# Tuning a minibinder against a bacterial SnoaL-like protein

The target was a bacterial SnoaL-like domain-containing protein.

Target sequence: MKYDLKTNKKNAKEFYEMAYMGKPAEAVQRYVGKEYIQHNPDVENGKKGFIKYFEKMHKEFPDKSIDFVRAIAENDLVSLHTHQVWPDEEEYVTMDFFRFDEQGKIVEHWDAIQKIPQTSKSGNPMY

Starting binder: GNVPNVKGYTVDEVLDVIKSLSDEELDQLIEENKDFLMELMKKEGIDISEEYAHLALKIILQEMLDEKLAREAAAQ

Modelled complex:
Amino acid sequence: MKYDLKTNKKNAKEFYEMAYMGKPAEAVQRYVGKEYIQHNPDVENGKKGFIKYFEKMHKEFPDKSIDFVRAIAENDLVSLHTHQVWPDEEEYVTMDFFRFDEQGKIVEHWDAIQKIPQTSKSGNPMY
Amino acid sequence: GNVPNVKGYTVDEVLDVIKSLSDEELDQLIEENKDFLMELMKKEGIDISEEYAHLALKIILQEMLDEKLAREAAAQ
């Protein structure tokens, strides 16, 4: 079996949550493979860019929460739909992709991030 | 043996030292030079929390070394 989709989804969620809760180096050690290729334009490439970004984030914003609304997986990719609450009740949705190697380790990441607006024409939440 | 004292070294000089170290020697170097290495990373823009400093330093330094070695190999 080339990719264990259930395990890859679980690991993507745990990786993301561990980094968000201020343990990015532990997250890298546990879940990342040979490399970490980053496509978010606000984050420097590599493991060091990831650690730098999430260390700074947790120092500036220790009080935040993340909920994994939906997860899907196919082949070597996992997509996560997250709902996040930040200080002053600012809320965000993210759409992320993680690529896994054949050893079940994360090696690449993309995302899009949107602040949840005050109003919705559809009347439905973004989550 | 004993690992070098790297206080005052540049990043590049530290990477040259760790190039020849075993995993255990790297751990010892980090423990003996932790405050300096944290300051060195801070000058590189990487502000590492004290609580997880050893692990973060190890990951970052190993990645920097790998990148340096890759650049050197590509230049040949």

All structures and binding effects described here were predicted by computation, not measured.

## The binder's loop and third helix

The first variant, I46Y/I48L, changed two loop residues: I46 rested against target K52, and I48 grazed target E55 and K59. The predicted consequence was improved binding, and this variant became the reference. Y46 reached target K48 as well as K52, while L48 remained peripheral. An aromatic ring can lie along the carbon stems of lysines, which may explain the gain, although neither substitution was tested alone.

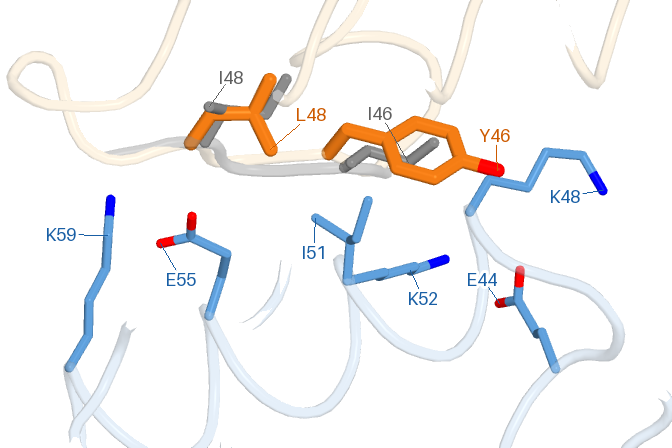
I46Y/I48L near target K48, I51, K52, E55 and K59, with old side chains gray, new ones orange and target residues blue. The close-ups each come from a single predicted structure, whose polar contacts are dashed; the description keeps to bonds found in a majority of the models.

L48I/E67R undid one loop substitution and replaced E67, a third-helix residue salt-bridged to target K48. With both present, the binder's hold was predicted to loosen greatly. No reliable bound structure emerged, but arginine facing lysine would plausibly turn attraction into repulsion.

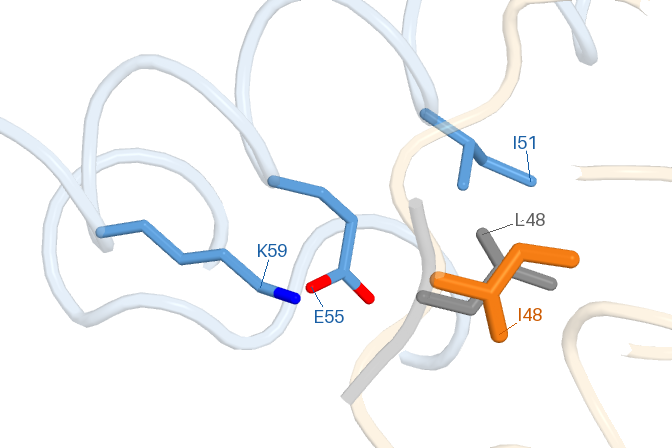
L48I overlaid on the reference pose, near target I51, E55 and K59.

Y46M/E67P replaced the ring lying on target K48 and K52, along with the glutamate paired with that K48. Computationally, this binder compared very unfavorably with the reference. M46 still touched both lysines, but P67 made no lasting contact. Besides removing the salt bridge, proline may have distorted the helix.

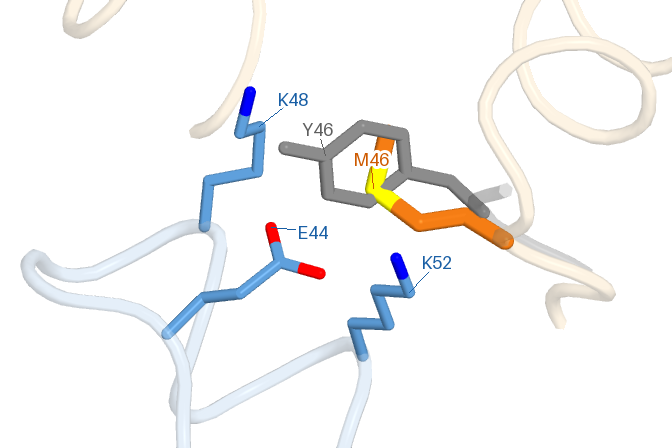
Y46M beside target E44, K48 and K52.

D47A/S49H altered two polar loop residues. D47 formed a salt bridge and a backbone hydrogen bond with target K59, and S49 a backbone hydrogen bond with target E55. Relative to the reference, the variant was expected to bind worse. Both new residues only brushed the target, suggesting that the lost bonds had helped secure the loop.

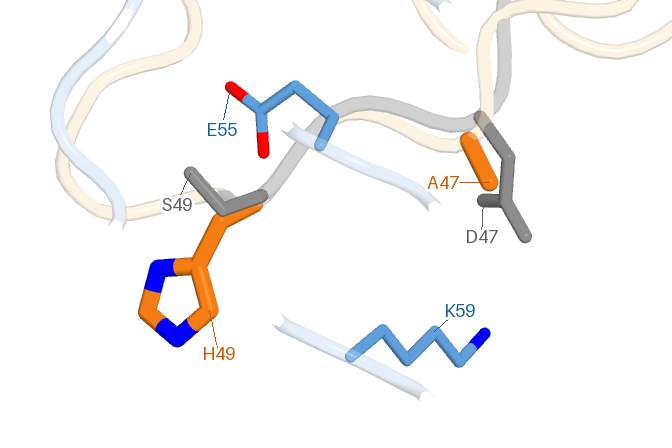
D47A/S49H beside target E55 and K59.

## The nonpolar face of the third helix

L48P/I59A changed the lightly engaged L48 and shortened I59, which nestled among target A25, V28, K47 and I51. The pair produced much looser modelled binding than the reference. A59 scarcely reached target I51, and binder I60 lost its packing there too. Alanine probably left this patch underfilled, though proline may also have reshaped the loop.

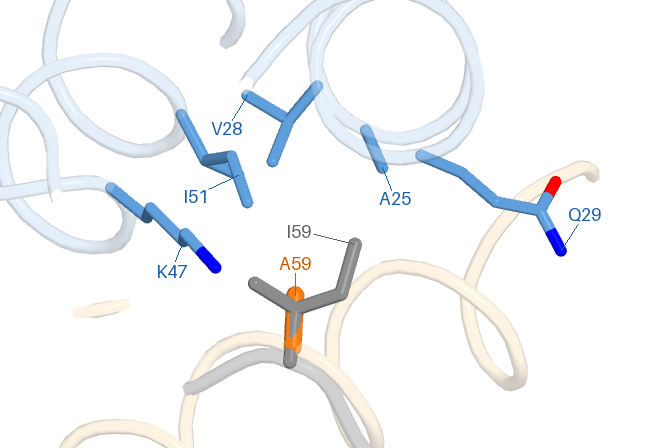
I59A among target A25, V28, Q29, K47 and I51.

Y46K/L55F replaced the tyrosine against target K48 and K52 and enlarged L55, which lay on target A25, E26 and Q29. The computed effect on binding was a steep decline. The binder could not be placed reliably; repulsion between lysines and crowding by phenylalanine were both possible causes.

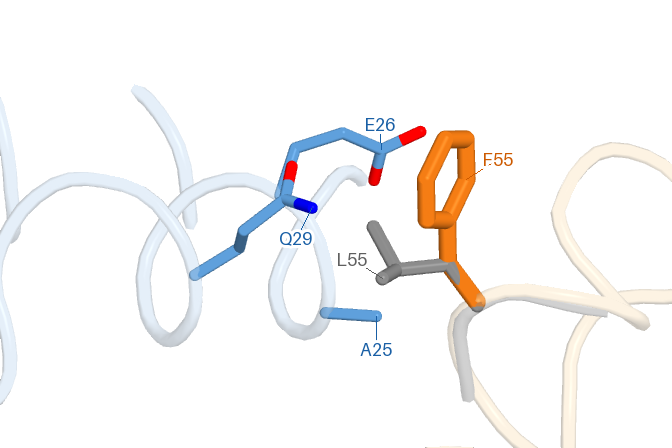
L55F overlaid on the reference pose, near target A25, E26 and Q29.

## Binder E63 and the target backbone

A56M/E63A enlarged A56, which skimmed target A25 and I51, and truncated E63, which touched target G46 and K47 and hydrogen-bonded to the backbone of target K47 and K48. With these substitutions, the hold was expected to slacken sharply, and the bound arrangement was uncertain. Target K47 and K48 begin a helix, where exposed backbone NH groups welcome a carboxylate. Losing that pairing may have been costly, as may the added bulk of M56.

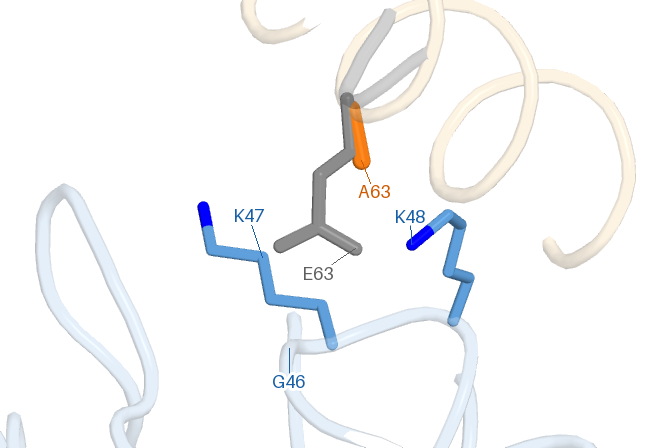
E63A overlaid on the reference pose, near target G46, K47 and K48.

E63Q/M64I neutralized the same glutamate and replaced M64, which leaned on target K48. In the calculations, this binder fared far worse than the reference and had no dependable placement. An amide generally accepts hydrogen bonds less strongly than a carboxylate, and branched isoleucine may have fitted less well than flexible methionine.

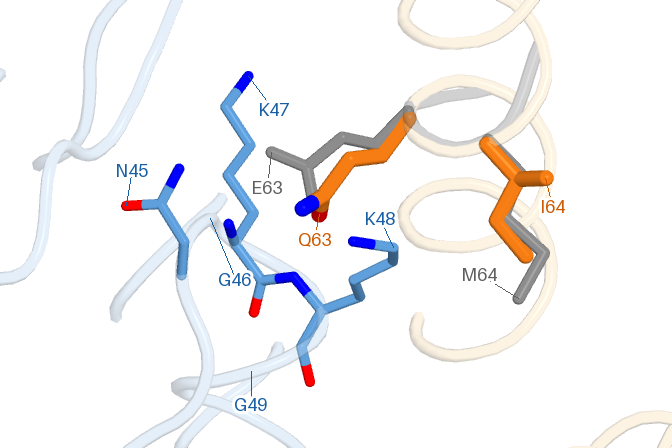
E63Q/M64I overlaid on the reference pose, near target G46, K47 and K48.

Y52S/E63M removed the loop ring resting on target K23 and E26, together with the backbone-binding carboxylate. Against the reference, it was predicted to bind much worse. The binder shifted: S52 made only glancing contacts, M63 lay on target K47 and I51, and binder L55 left target A25 and Q29. Nonpolar contact apparently could not replace what the two original residues supplied.

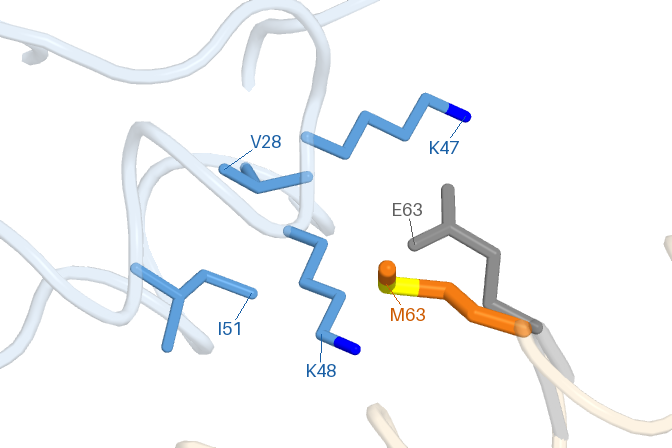
E63M near target V28, K47, K48 and I51, with the reference binder overlaid on the variant's pose.

Y52M/E63P replaced the same ring and carboxylate, and gave far weaker computed binding than the reference. There was no trustworthy structure to inspect, but proline cannot reproduce glutamate's side-chain hydrogen bonds and tends to disrupt helices.

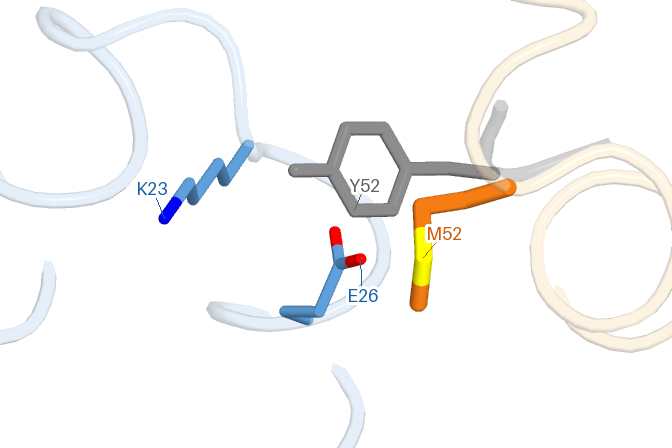
Y52M overlaid on the reference pose, near target K23 and E26.

L55K/E63D put a charge where leucine met target A25, E26 and Q29, and shortened the backbone-binding acid by one carbon. The predicted result was a large loss of binding. Yet K55 kept those neighbors and hydrogen-bonded to target Q29, while D63 kept the backbone bonds and formed a salt bridge with target K48. The contacts did not explain the loss, although partly burying a lysine could be costly.

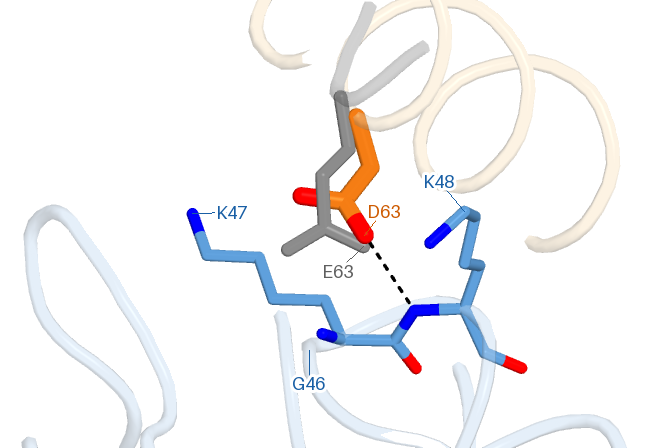
E63D beside target G46, K47 and K48.

## The loop and its neighboring helix contacts

Y46G/I60K removed the side chain against target K48 and K52 and replaced I60, which touched target K48 and I51. With this pair present, the modelled hold loosened greatly, and the binder's position was unresolved. Glycine may have sacrificed packing and loop rigidity, while the new lysine may have repelled target K48.

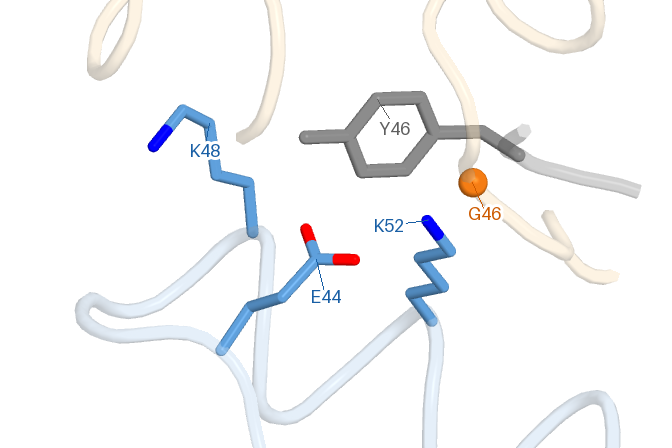
Y46G overlaid on the reference pose, near target E44, K48 and K52.

S49R/Y52Q changed the serine bonded through its backbone to target E55 and the tyrosine on target K23 and E26. Computationally, this binder compared favorably with the reference, and took its place. R49 kept the backbone bond, added a salt bridge to target E55, hydrogen-bonded to the backbone of target G22, and lay against target H58 and K59. Q52 still touched target K23 and hydrogen-bonded to the backbone and side chain of target E26. This wider polar network probably helped, though the credit could not be divided.

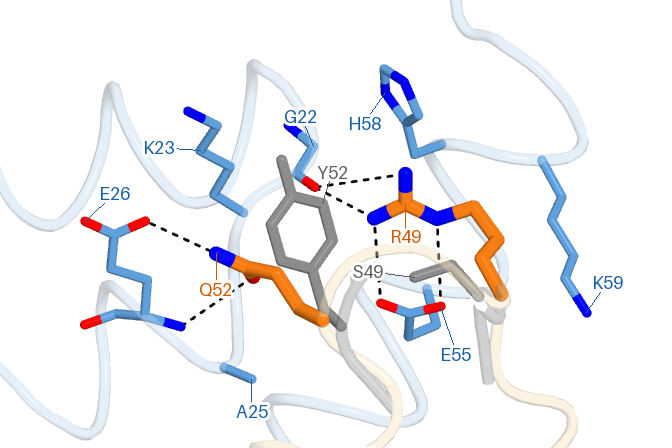
S49R/Y52Q among target G22, K23, E26, E55, H58 and K59.

I60F/E67R enlarged the isoleucine on target K48 and I51 and reversed the charge paired with that lysine. Relative to the new reference, far worse binding was predicted. No convincing complex formed in the model. Charge repulsion would fit both variants containing E67R, but the ring might also have been too bulky.

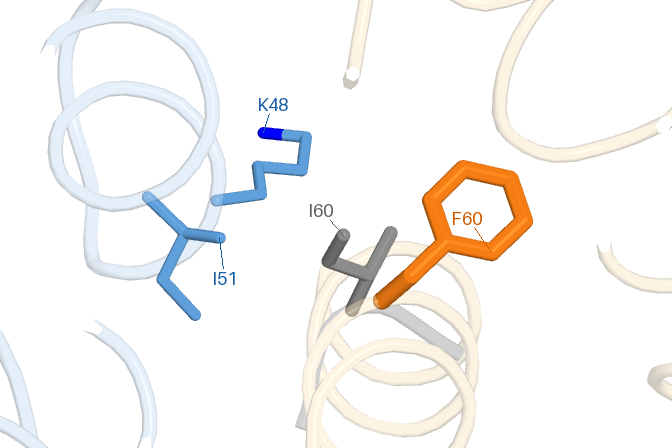
I60F overlaid on the reference pose, near target K48 and I51.

E51Q/L55Y neutralized a loop residue that just reached target K23 and replaced the leucine on target A25, E26 and Q29. Together they produced much looser predicted binding, with no well-defined placement. As with L55F, an aromatic ring may have exceeded the available room.

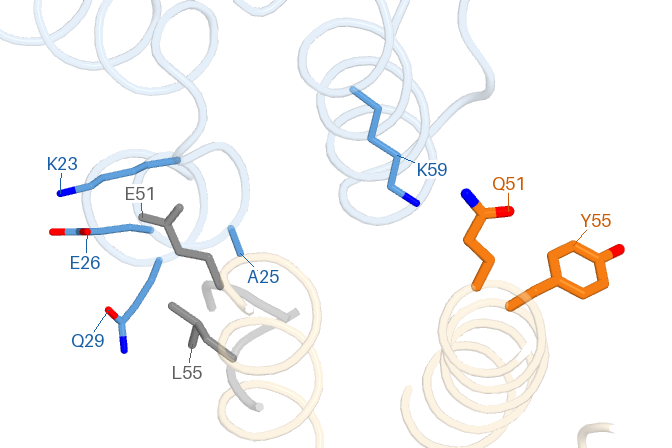
E51Q/L55Y overlaid on the reference pose, near target K23, A25, E26 and Q29.

G45E/Y46F added a side chain where glycine grazed target K52 and removed the hydroxyl from the ring on target K48 and K52. The computed consequence was a severe drop in binding. Without a reliable structure the cause remained open: the loop may have needed glycine's unusual backbone freedom, tyrosine's hydroxyl, or both.

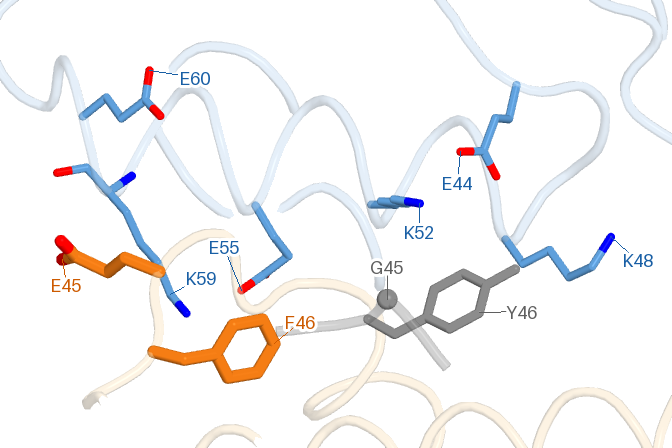
G45E/Y46F overlaid on the reference pose, near target K48, K52, E55 and K59.

## Binder position 52 and the helix at target P24

I18M/Q52E changed I18, a first-helix residue with no persistent target contact, and the glutamine that touched target K23 and bonded to target E26. With both present, the hold was predicted to tighten, making this the reference. E52 lay against target K23, P24 and A25 and hydrogen-bonded to the backbone of target A25 and E26, while binder E63 gained a salt bridge to target K48. Placing a carboxylate at the start of another helix seemingly outweighed the like charges of nearby target E26 and E55. M18 stayed off the interface, though an indirect contribution was possible.

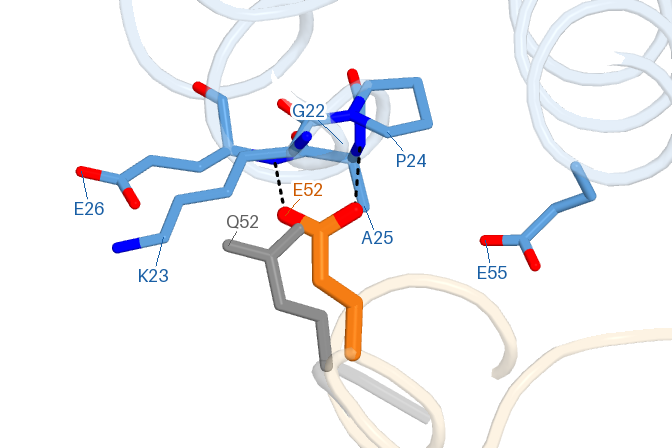
Q52E among target K23, P24, A25, E26 and E55.

E52S/E63M removed both glutamates bonded to the starts of target helices. In the model, this binder compared very poorly with the reference. It shifted, S52 lost steady contact, M63 settled on target K47 and I51, and binder D47 and R49 lost their backbone bonds to target K59 and E55. The two acids had probably helped keep the whole interface aligned.

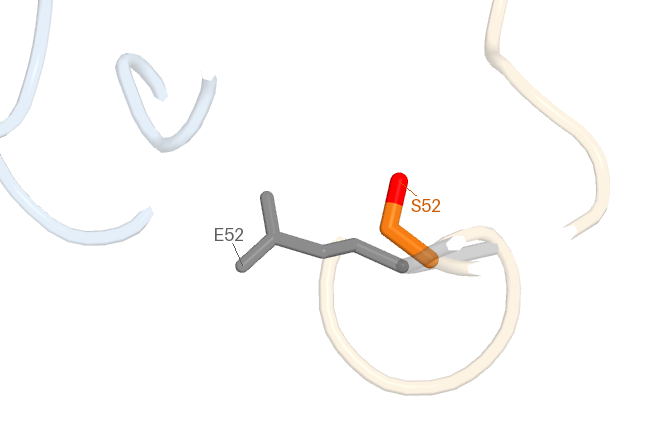
E52S with the reference binder overlaid on the variant's pose and no target residues drawn.

Y46I/E52Y restored two starting residues, replacing the ring on target K48 and K52 and the acid bonded to target A25 and E26. It was expected to bind worse than the reference. I46 touched only target K52, Y52 merely brushed target K23, and binder R49 lost packing on target G22 and E55 and its backbone bond to the latter. This suggested that the loop's contacts supported one another.

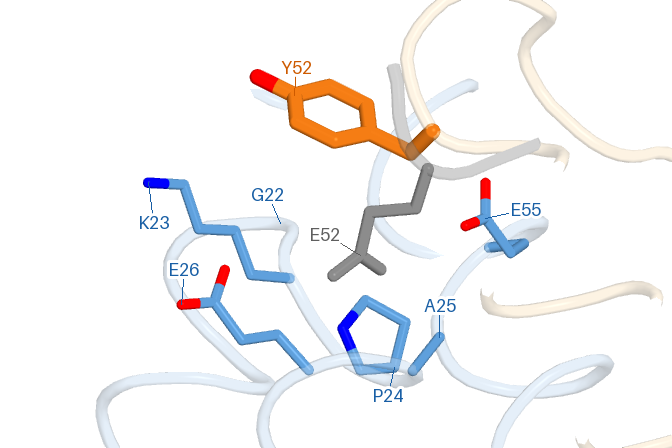
E52Y among target G22, K23, P24, A25, E26 and E55.

## The whole interface

The best design carried I18M/I46Y/I48L/S49R/Y52E. It had a confidently modelled interface and was predicted to bind far better than the starting binder.

Final binder: GNVPNVKGYTVDEVLDVMKSLSDEELDQLIEENKDFLMELMKKEGYDLREEEAHLALKIILQEMLDEKLAREAAAQ

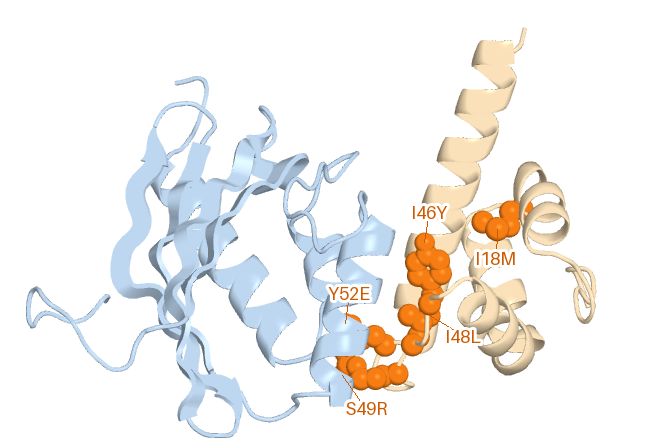
The final complex, with the target pale blue, the binder pale orange and side chains that differ from the start as orange spheres.

Because substitutions came in pairs, preferences at single positions remained inferences. The predictions favored glutamates at binder positions 52 and 63, each accepting backbone hydrogen bonds at the start of a target helix. Between them, they favored aliphatic L55, I59 and I60 over the patch around target A25, V28 and I51, with binder M64 and acidic E67 meeting target K48. In the loop, they favored tyrosine at 46 against target K48 and K52, aspartate at 47 for target K59, and leucine at 48 beside an arginine at 49 that spanned target G22 and E55.

They disfavored variants that replaced binder E63, even conservatively, shrank I59, or put aromatic rings or lysines at 55 or 60. Variants that replaced G45 or Y46, introduced prolines at the interface, or set positive charges opposite target K48 were also predicted to bind worse.